# Side-chain substitutions in a minibinder directed at OsmC

Target, osmotically inducible protein OsmC from Bacteroidota: MASAVAKNSGDMYTTQLTIGEHHFIADEPLDFGGSDMGPAPGDYLCMALASCTAITLRMYARRKNWDVGEIQVNVKLVKGDQMASGLNTFYCSIHFTGSLKEEQIKRLLEISKVCPIDRLLKKPSDVVVVIE

Starting minibinder, 71 residues: GVEALVAANPANAAPLDDAYELVMGVADAERRIDDEEDGTDADRIEDGLQLAKHNGISDEFIEIVRRHLLN

Predicted starting complex, target first:
């Protein structure tokens, strides 16, 4: 079960994030009027996909006993209003430092698409809101 | 097929369909992109079941799908 708590104490953007004992800050860049004290909300979406992709690939590589070396996942989000398709689009590029055969690389590409966050983002979601 | 699995478990149709498609998608990808270290088709199904567990699919549903695919 995934969860998060955000607490904004009056600043326009700077917001404290907590998950159990983990603490983070969300903000906006200076040129957007923020204080640049932490990633923007869209950056957290990209980090969720990037980390999920890296974890999925590591787990699979270990199961197959493949030496993939370091796994680097770069993620960029382009909003749908900037796309001809109208779809919010995540671009993922993946790099491995290990020596891999062409077929292993093709296989890892297919496996990257079954990470939980990738699958979540490709399906409609419901957002249920209450004020208590 | 997935139709027989779902028909046998109608109360859990949606989560079992999701689990089946994930497992078969992984196995199909391995079949298309064969690697010399791949085992049997049963091993490919087990690879898919591990990814289903990673996706938060319950052990109950994983076992139902395993039995359906591997008898």
């Amino acid at each position: 079960m995934a969860s998060a708590v955000a607490k904004n104490s009056g600043d326009m953007y700077t917001t404290q994030l907590t998950i159990g004992e983990h603490h983070f800050i969300a903000d906006e860049p200076l040129d957007f009027g923020g204080s640049d004290m932490g990633p923007a909300p869209g950056d957290y979406l990209c980090m969720a996909l990037a980390s999920c992709t890296a974890i999925t690939l590591r787990m699979y590589a270990r199961r197959k006993n493949w030496d993939v070396g370091e796994i680097q996942v770069n993620v960029k989000l382009v909003k749908g209003d900037q796309m001809a398709s109208g779809l919010n689009t995540f671009y993922c590029s993946i790099h491995f430092t290990g020596s891999l055969k062409e077929e292993q690389i093709k296989r890892l590409l297919e496996i990257s698409k079954v990470c939980p966050i990738d699958r979540l983002l490709k399906k409609p979601s419901d957002v249920v809101v209450v004020i208590e | 097929g997935v139709e027989a699995l779902v028909a046998a478990n109608p109360a859990n149709a949606a989560p079992l369909d999701d689990a089946y498609e994930l497992v078969m998608g992984v196995a199909d990808a391995e079949r298309r992109i064969d690697d010399e270290e791949d085992g049997t088709d049963a091993d490919r199904i087990e690879d898919g079941l591990q990814l289903a567990k990673h996706n938060g699919i319950s052990d109950e549903f994983i076992e139902i799908v395993r039995r359906h695919l591997l008898n």

The site on OsmC was largely helical and rich in basic side chains, including R63, K64, K106, R107, R119 and K123. Among these lay the target's acidic E103 and E110 and its nonpolar or aromatic M59, Y60, W66, I111, V114 and P116. The binder met this surface with helix 2, helix 3 and the loop between them.

Nothing was measured in the laboratory, and every structure and outcome described here was computed. Each design was made from the current lead, the best sequence up to that point, and compared with it. Below, residues belong to the binder unless attributed to the target.

## 1. L51A

The model suggested that L51A left affinity for the target far lower than before. In the starting design, L51 on helix 3 rested against target I111 and V114. The alanine variant could not be placed reliably on the target, so its contacts were unknown, but a methyl group was probably too small to fill this nonpolar space.

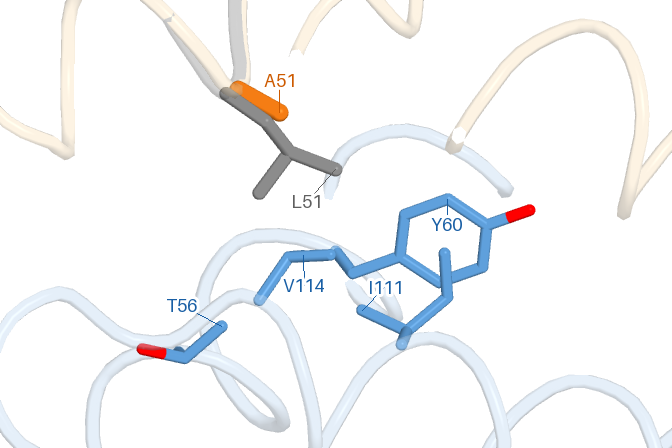
L51A overlaid on the earlier pose near target T56, Y60, I111 and V114, with the old side chain gray, the new one orange and target residues blue. The close-ups each come from a single predicted structure, whose polar contacts are dashed; the discussion ignores those that don't recur across predictions.

## 2. D35V

There was reason to expect that D35V made binding stronger. The loop residue D35 had touched target W66 while holding its negative charge close to target E103. Valine kept the tryptophan contact and also settled against target E103, Q104 and R107. Relief of charge repulsion and broader packing could both have contributed, and this design became the current lead.

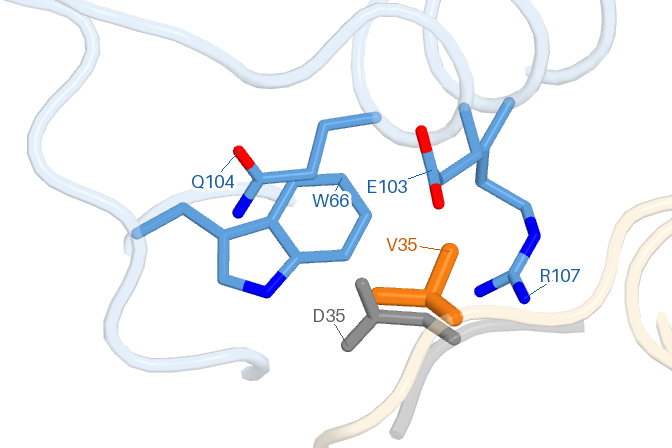
D35V with target W66, E103, Q104 and R107.

## 3. V35A/R67K

Following V35A/R67K, the binder was predicted to bind much more weakly. Alanine retained none of the valine's contacts with target W66, E103, Q104 and R107. The backbone hydrogen bonds linking E30 and I33 to target R107 also disappeared, although D34 gained a salt bridge to it. Position 67, on helix 4, had no persistent target contact as either residue, so V35A was the likelier cause, though it was not tested alone.

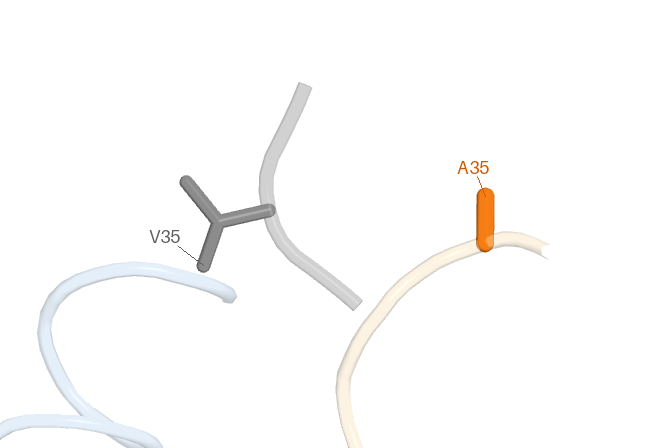
V35A, with the old binder overlaid on the new pose and no target residue near enough to be drawn.

## 4. L22Y

The L22Y variant was computed to be a weaker binder than the current lead. Tyrosine on helix 2 met target V114 and R119, just as leucine had. Some contacts formed elsewhere, but A29 parted from target E110, and L51 from target I111 and V114. The larger ring may have shifted the seating of both helices.

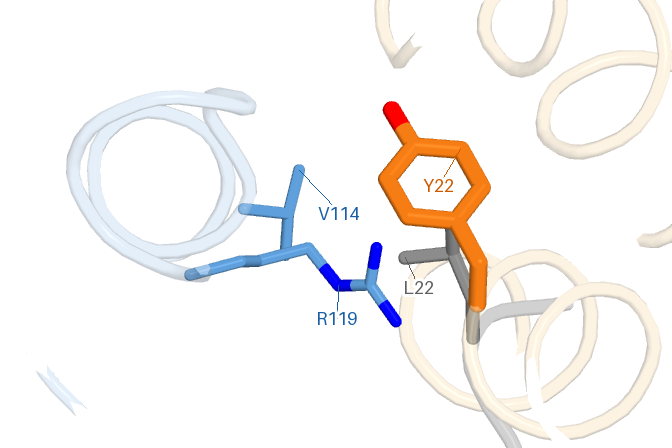
L22Y with target V114 and R119.

## 5. E46D

Modelling suggested that E46D left affinity about where it was. Both acids at this helix 3 position only grazed target R63, which may explain why shortening the side chain mattered little. Elsewhere, L51 gained packing with target M59 and D47 lost packing with target R63. The substitution was not carried forward.

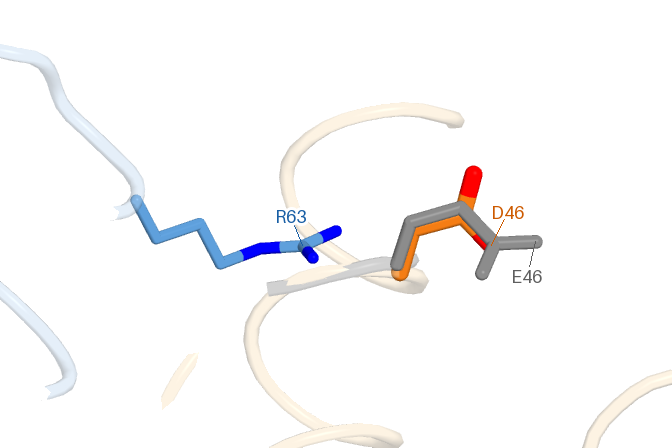
E46D beside target R63.

## 6. D18Q/H54M

D18Q/H54M was expected to make binding much weaker. In the current lead, D18 on helix 2 formed salt bridges with target R119 and K123, while H54 on helix 3 hydrogen-bonded to target T56 and lay against target M59 and P116. Glutamine lacks the charge, and methionine the polar ring, that these interactions used. No dependable complex emerged for the variant, and the loss could not be apportioned between the substitutions.

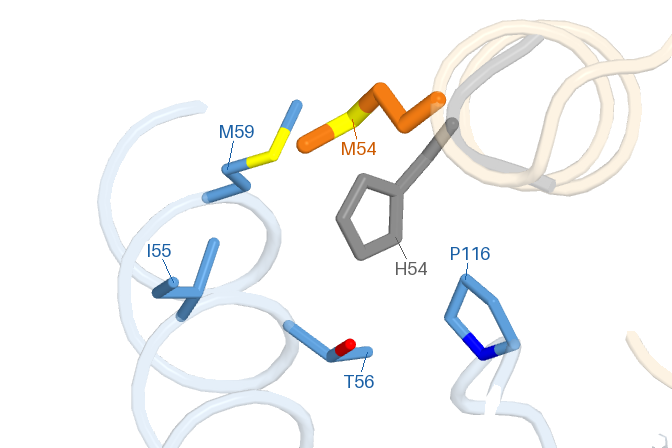
H54M overlaid on the earlier pose, with target I55, T56, M59 and P116.

## 7. E30G

After E30G, the binder was predicted to hold the target more weakly. E30 on helix 2 had formed a hydrogen bond with target Y60 and a salt bridge with target R107, against which it also packed. Glycine preserved only a backbone hydrogen bond to that arginine, suggesting that the glutamate side chain made a contribution of its own.

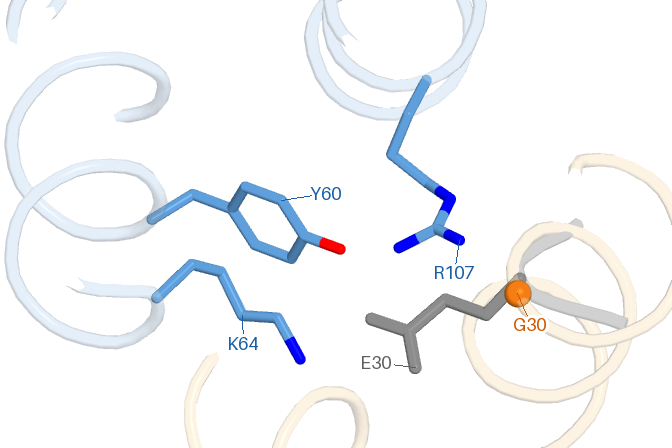
E30G with target Y60, K64 and R107.

## 8. G39E

The G39E variant was modelled as a stronger binder than the current lead. This loop glycine had made no lasting target contact, whereas glutamate formed salt bridges with target K64 and R107, taking over both from D38. E36 also gained a hydrogen bond to target W66, and D47 packed against target K64. Position 39 may therefore have offered a better approach to the same basic pair. The design, carrying D35V/G39E, became the current lead.

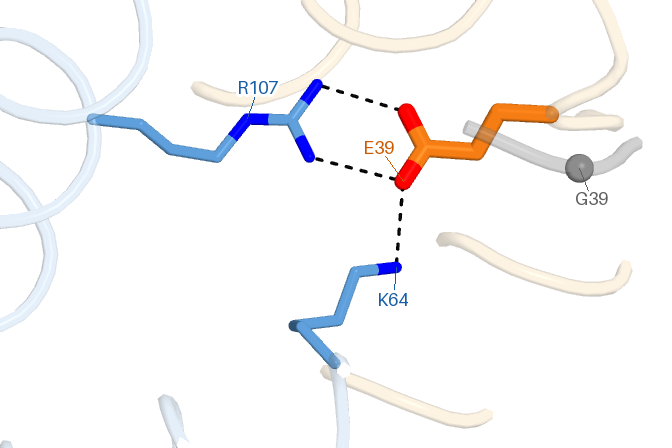
G39E with target K64 and R107.

## 9. E30K

The model indicated that E30K left affinity far lower than before. The substitution removed the carboxylate that had engaged target Y60 and R107, and the variant's position on the target was uncertain. A positive charge near target K64 and R107 would plausibly add repulsion to the loss of the salt bridge.

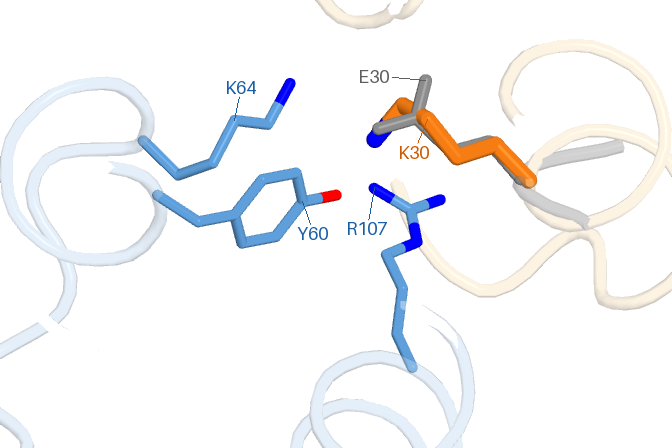
E30K overlaid on the earlier pose, with target Y60, K64 and R107.

## 10. D47N

There were grounds to expect that D47N weakened binding. D47 on helix 3 had formed salt bridges with target R63 and K64, whereas asparagine lay against target Y60 instead. Because the two side chains are nearly the same size, the result pointed to negative charge as the useful property here.

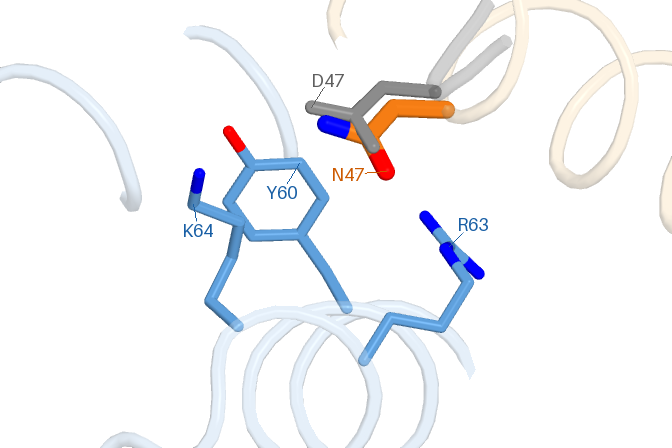
D47N with target Y60, R63 and K64.

## 11. E36D

Following E36D, the binder was predicted to bind about as strongly as before. The loop glutamate had hydrogen-bonded to target W66, while the shorter aspartate only brushed target K64 and W66. That bond apparently added little, and the current lead retained E36.

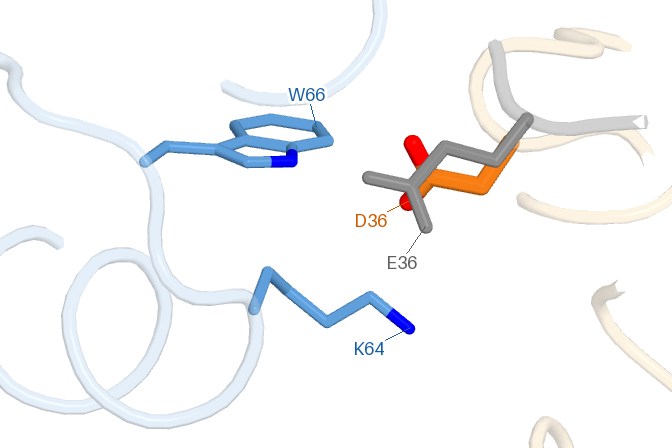
E36D with target K64 and W66.

## 12. E30L

The E30L variant was computed to be a far weaker binder than the current lead. Leucine still leaned on target R107 but could reproduce neither the salt bridge to it nor the hydrogen bond to target Y60. Nearby, R32 lost its salt bridge with target E110, and I33 its backbone hydrogen bond to target R107. Nonpolar bulk seemed a poor replacement for the acid and may have unsettled the neighboring residues.

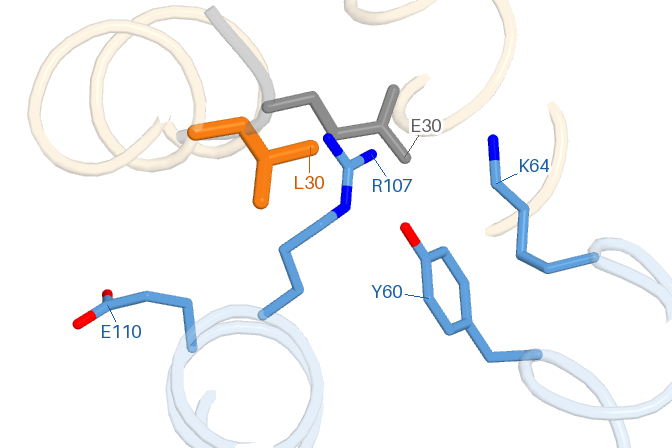
E30L with target Y60, K64, R107 and E110.

## 13. E30Y

According to the model, E30Y left affinity greatly reduced. No trustworthy arrangement of the complex was obtained, so the tyrosine's contacts could not be described. A bulky, neutral ring presumably suited the space by target Y60 and R107 poorly, since it could not supply the glutamate's charge pairing.

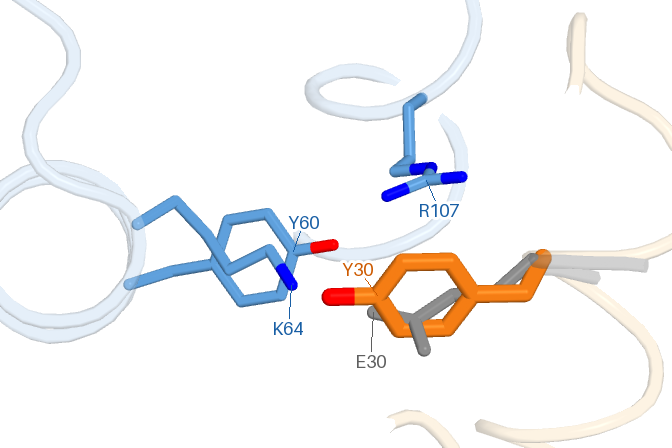
E30Y overlaid on the earlier pose, with target Y60, K64 and R107.

## 14. I33R

There was reason to expect that I33R made binding much weaker. The loop residue I33 had nestled against target E103, K106 and R107. Arginine kept the backbone hydrogen bond to target R107 and formed a salt bridge with target E103, but it also brought a positive charge close to target K106. Repulsion in this basic neighborhood may have outweighed the new ion pair.

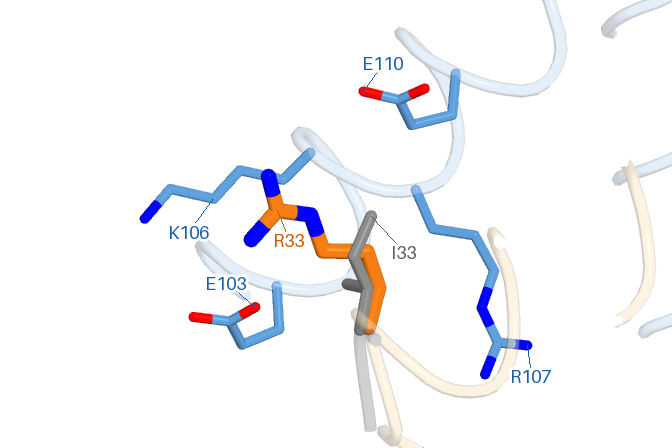
I33R with target E103, K106, R107 and E110.

## 15. I33V/Q50R

With I33V/Q50R, the binder was predicted to bind far more weakly. Valine kept the backbone hydrogen bond to target R107 but no longer packed against that residue. On helix 3, R50 touched target R63 as glutamine had, now placing like charges together. Either reduced packing or repulsion could have been responsible, and this design did not separate them.

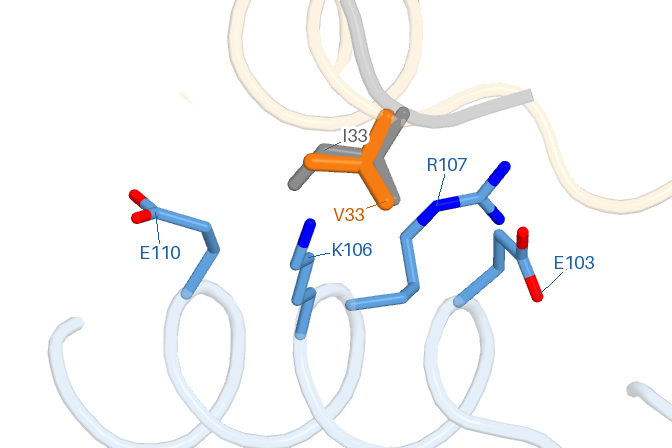
I33V with target E103, K106, R107 and E110.

## 16. D34P/Q50F

The D34P/Q50F variant was predicted to be a stronger binder than the current lead. Phenylalanine kept the contact with target R63 and extended it to target M59, a suitable nonpolar partner for an aromatic ring. V26 came against target V114, while L51 exchanged that residue for target Y60. Position 34 only skimmed target E103 and R107 before and after, although proline may have stiffened the loop. Neither substitution could be credited alone, and both passed into the current lead.

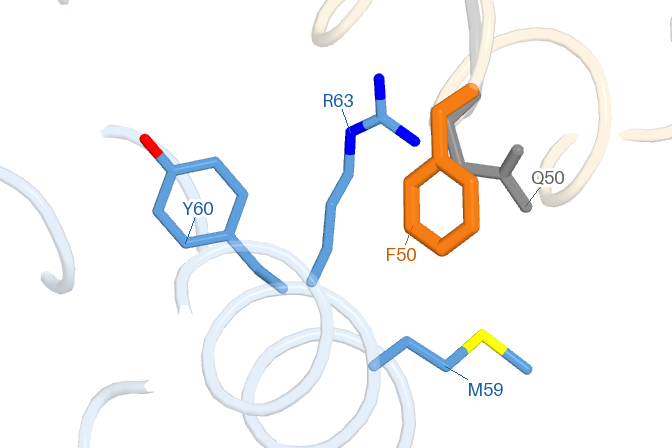
Q50F with target M59, Y60 and R63.

## 17. I33Y

The model suggested that I33Y left affinity essentially unchanged. Tyrosine preserved the packing with target K106 and R107 and the backbone hydrogen bond to the latter, while trading target E103 for target E110. The position thus appeared to accept a larger side chain when it was uncharged. The current lead kept isoleucine.

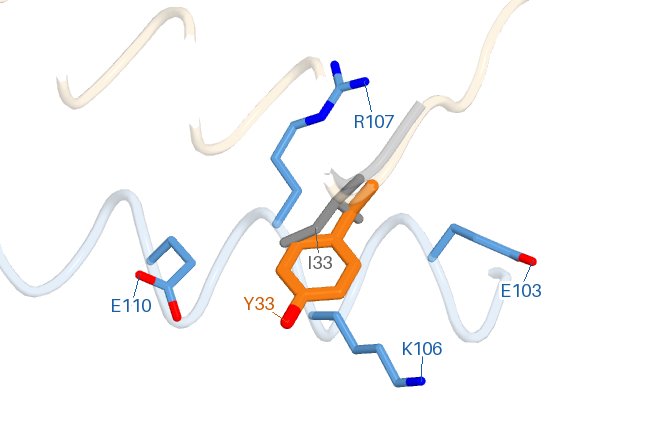
I33Y with target E103, K106, R107 and E110.

## 18. L51M

L51M was expected to make binding neither appreciably stronger nor weaker. Leucine in the current lead contacted target Y60 and I111, and methionine retained only the former. Taken with L51A, this suggested that nonpolar bulk mattered more here than exact shape. The substitution was not adopted.

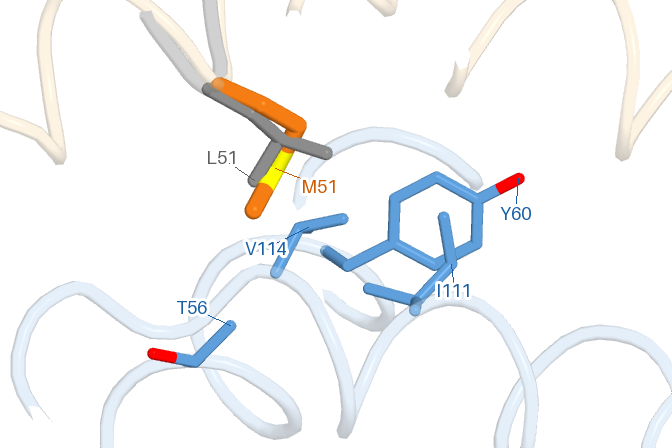
L51M with target T56, Y60, I111 and V114.

## 19. E30M/I33E

Following E30M/I33E, predicted binding was much weaker. Methionine lay against target Y60 and R107 without the glutamate's hydrogen bond or salt bridge. E33 kept the backbone hydrogen bond to target R107 but none of the isoleucine's packing, and V35 lost contact with target E103 and Q104. The result agreed with the other replacements of E30, although the share due to I33E remained unresolved.

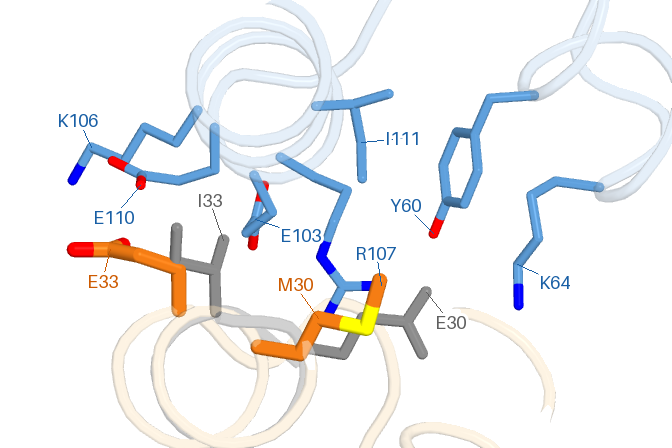
E30M/I33E with target Y60, K64, E103, K106, R107, E110 and I111.

## The final design and the preferences of the site

The best design overall was design 16, which carried D34P/D35V/G39E/Q50F and was predicted to bind far more strongly than the starting minibinder, in a confidently modelled complex.

Final sequence: GVEALVAANPANAAPLDDAYELVMGVADAERRIPVEEDETDADRIEDGLFLAKHNGISDEFIEIVRRHLLN

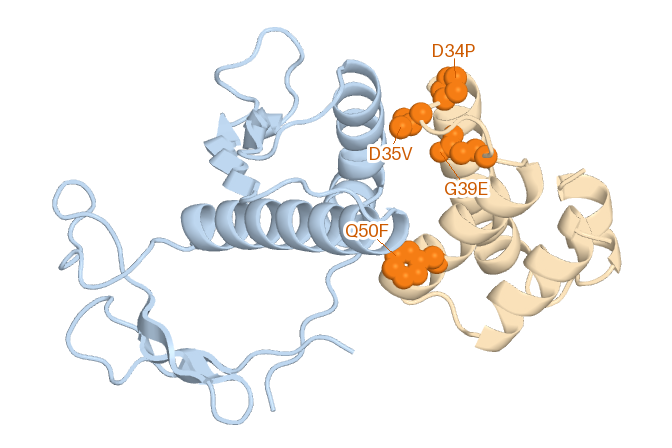
The whole final complex, with the target pale blue, the binder pale orange and the side chains that differ from the start as orange spheres.

The predictions favored acidic side chains facing the target's R63, K64 and R107. The evidence was fullest for E30, where every replacement fared worse, and single substitutions also supported glutamate at 39 and aspartate at 47. The acids at 36 and 46 could be shortened with little effect.

Around these charges, the predictions favored uncharged packing residues: valine at 35 against target W66, isoleucine or tyrosine at 33 along target K106 and R107, leucine or methionine at 51, and leucine over tyrosine at 22. P34 and F50 were favored as a pair, and the case for retaining D18 and H54 likewise rested on a joint change.

The changes to avoid, on these predictions, were removing the negative charge at 30 or 47, cutting position 51 and probably 35 down to alanine, and presenting a positive charge to this basic surface from 30, 33 or possibly 50.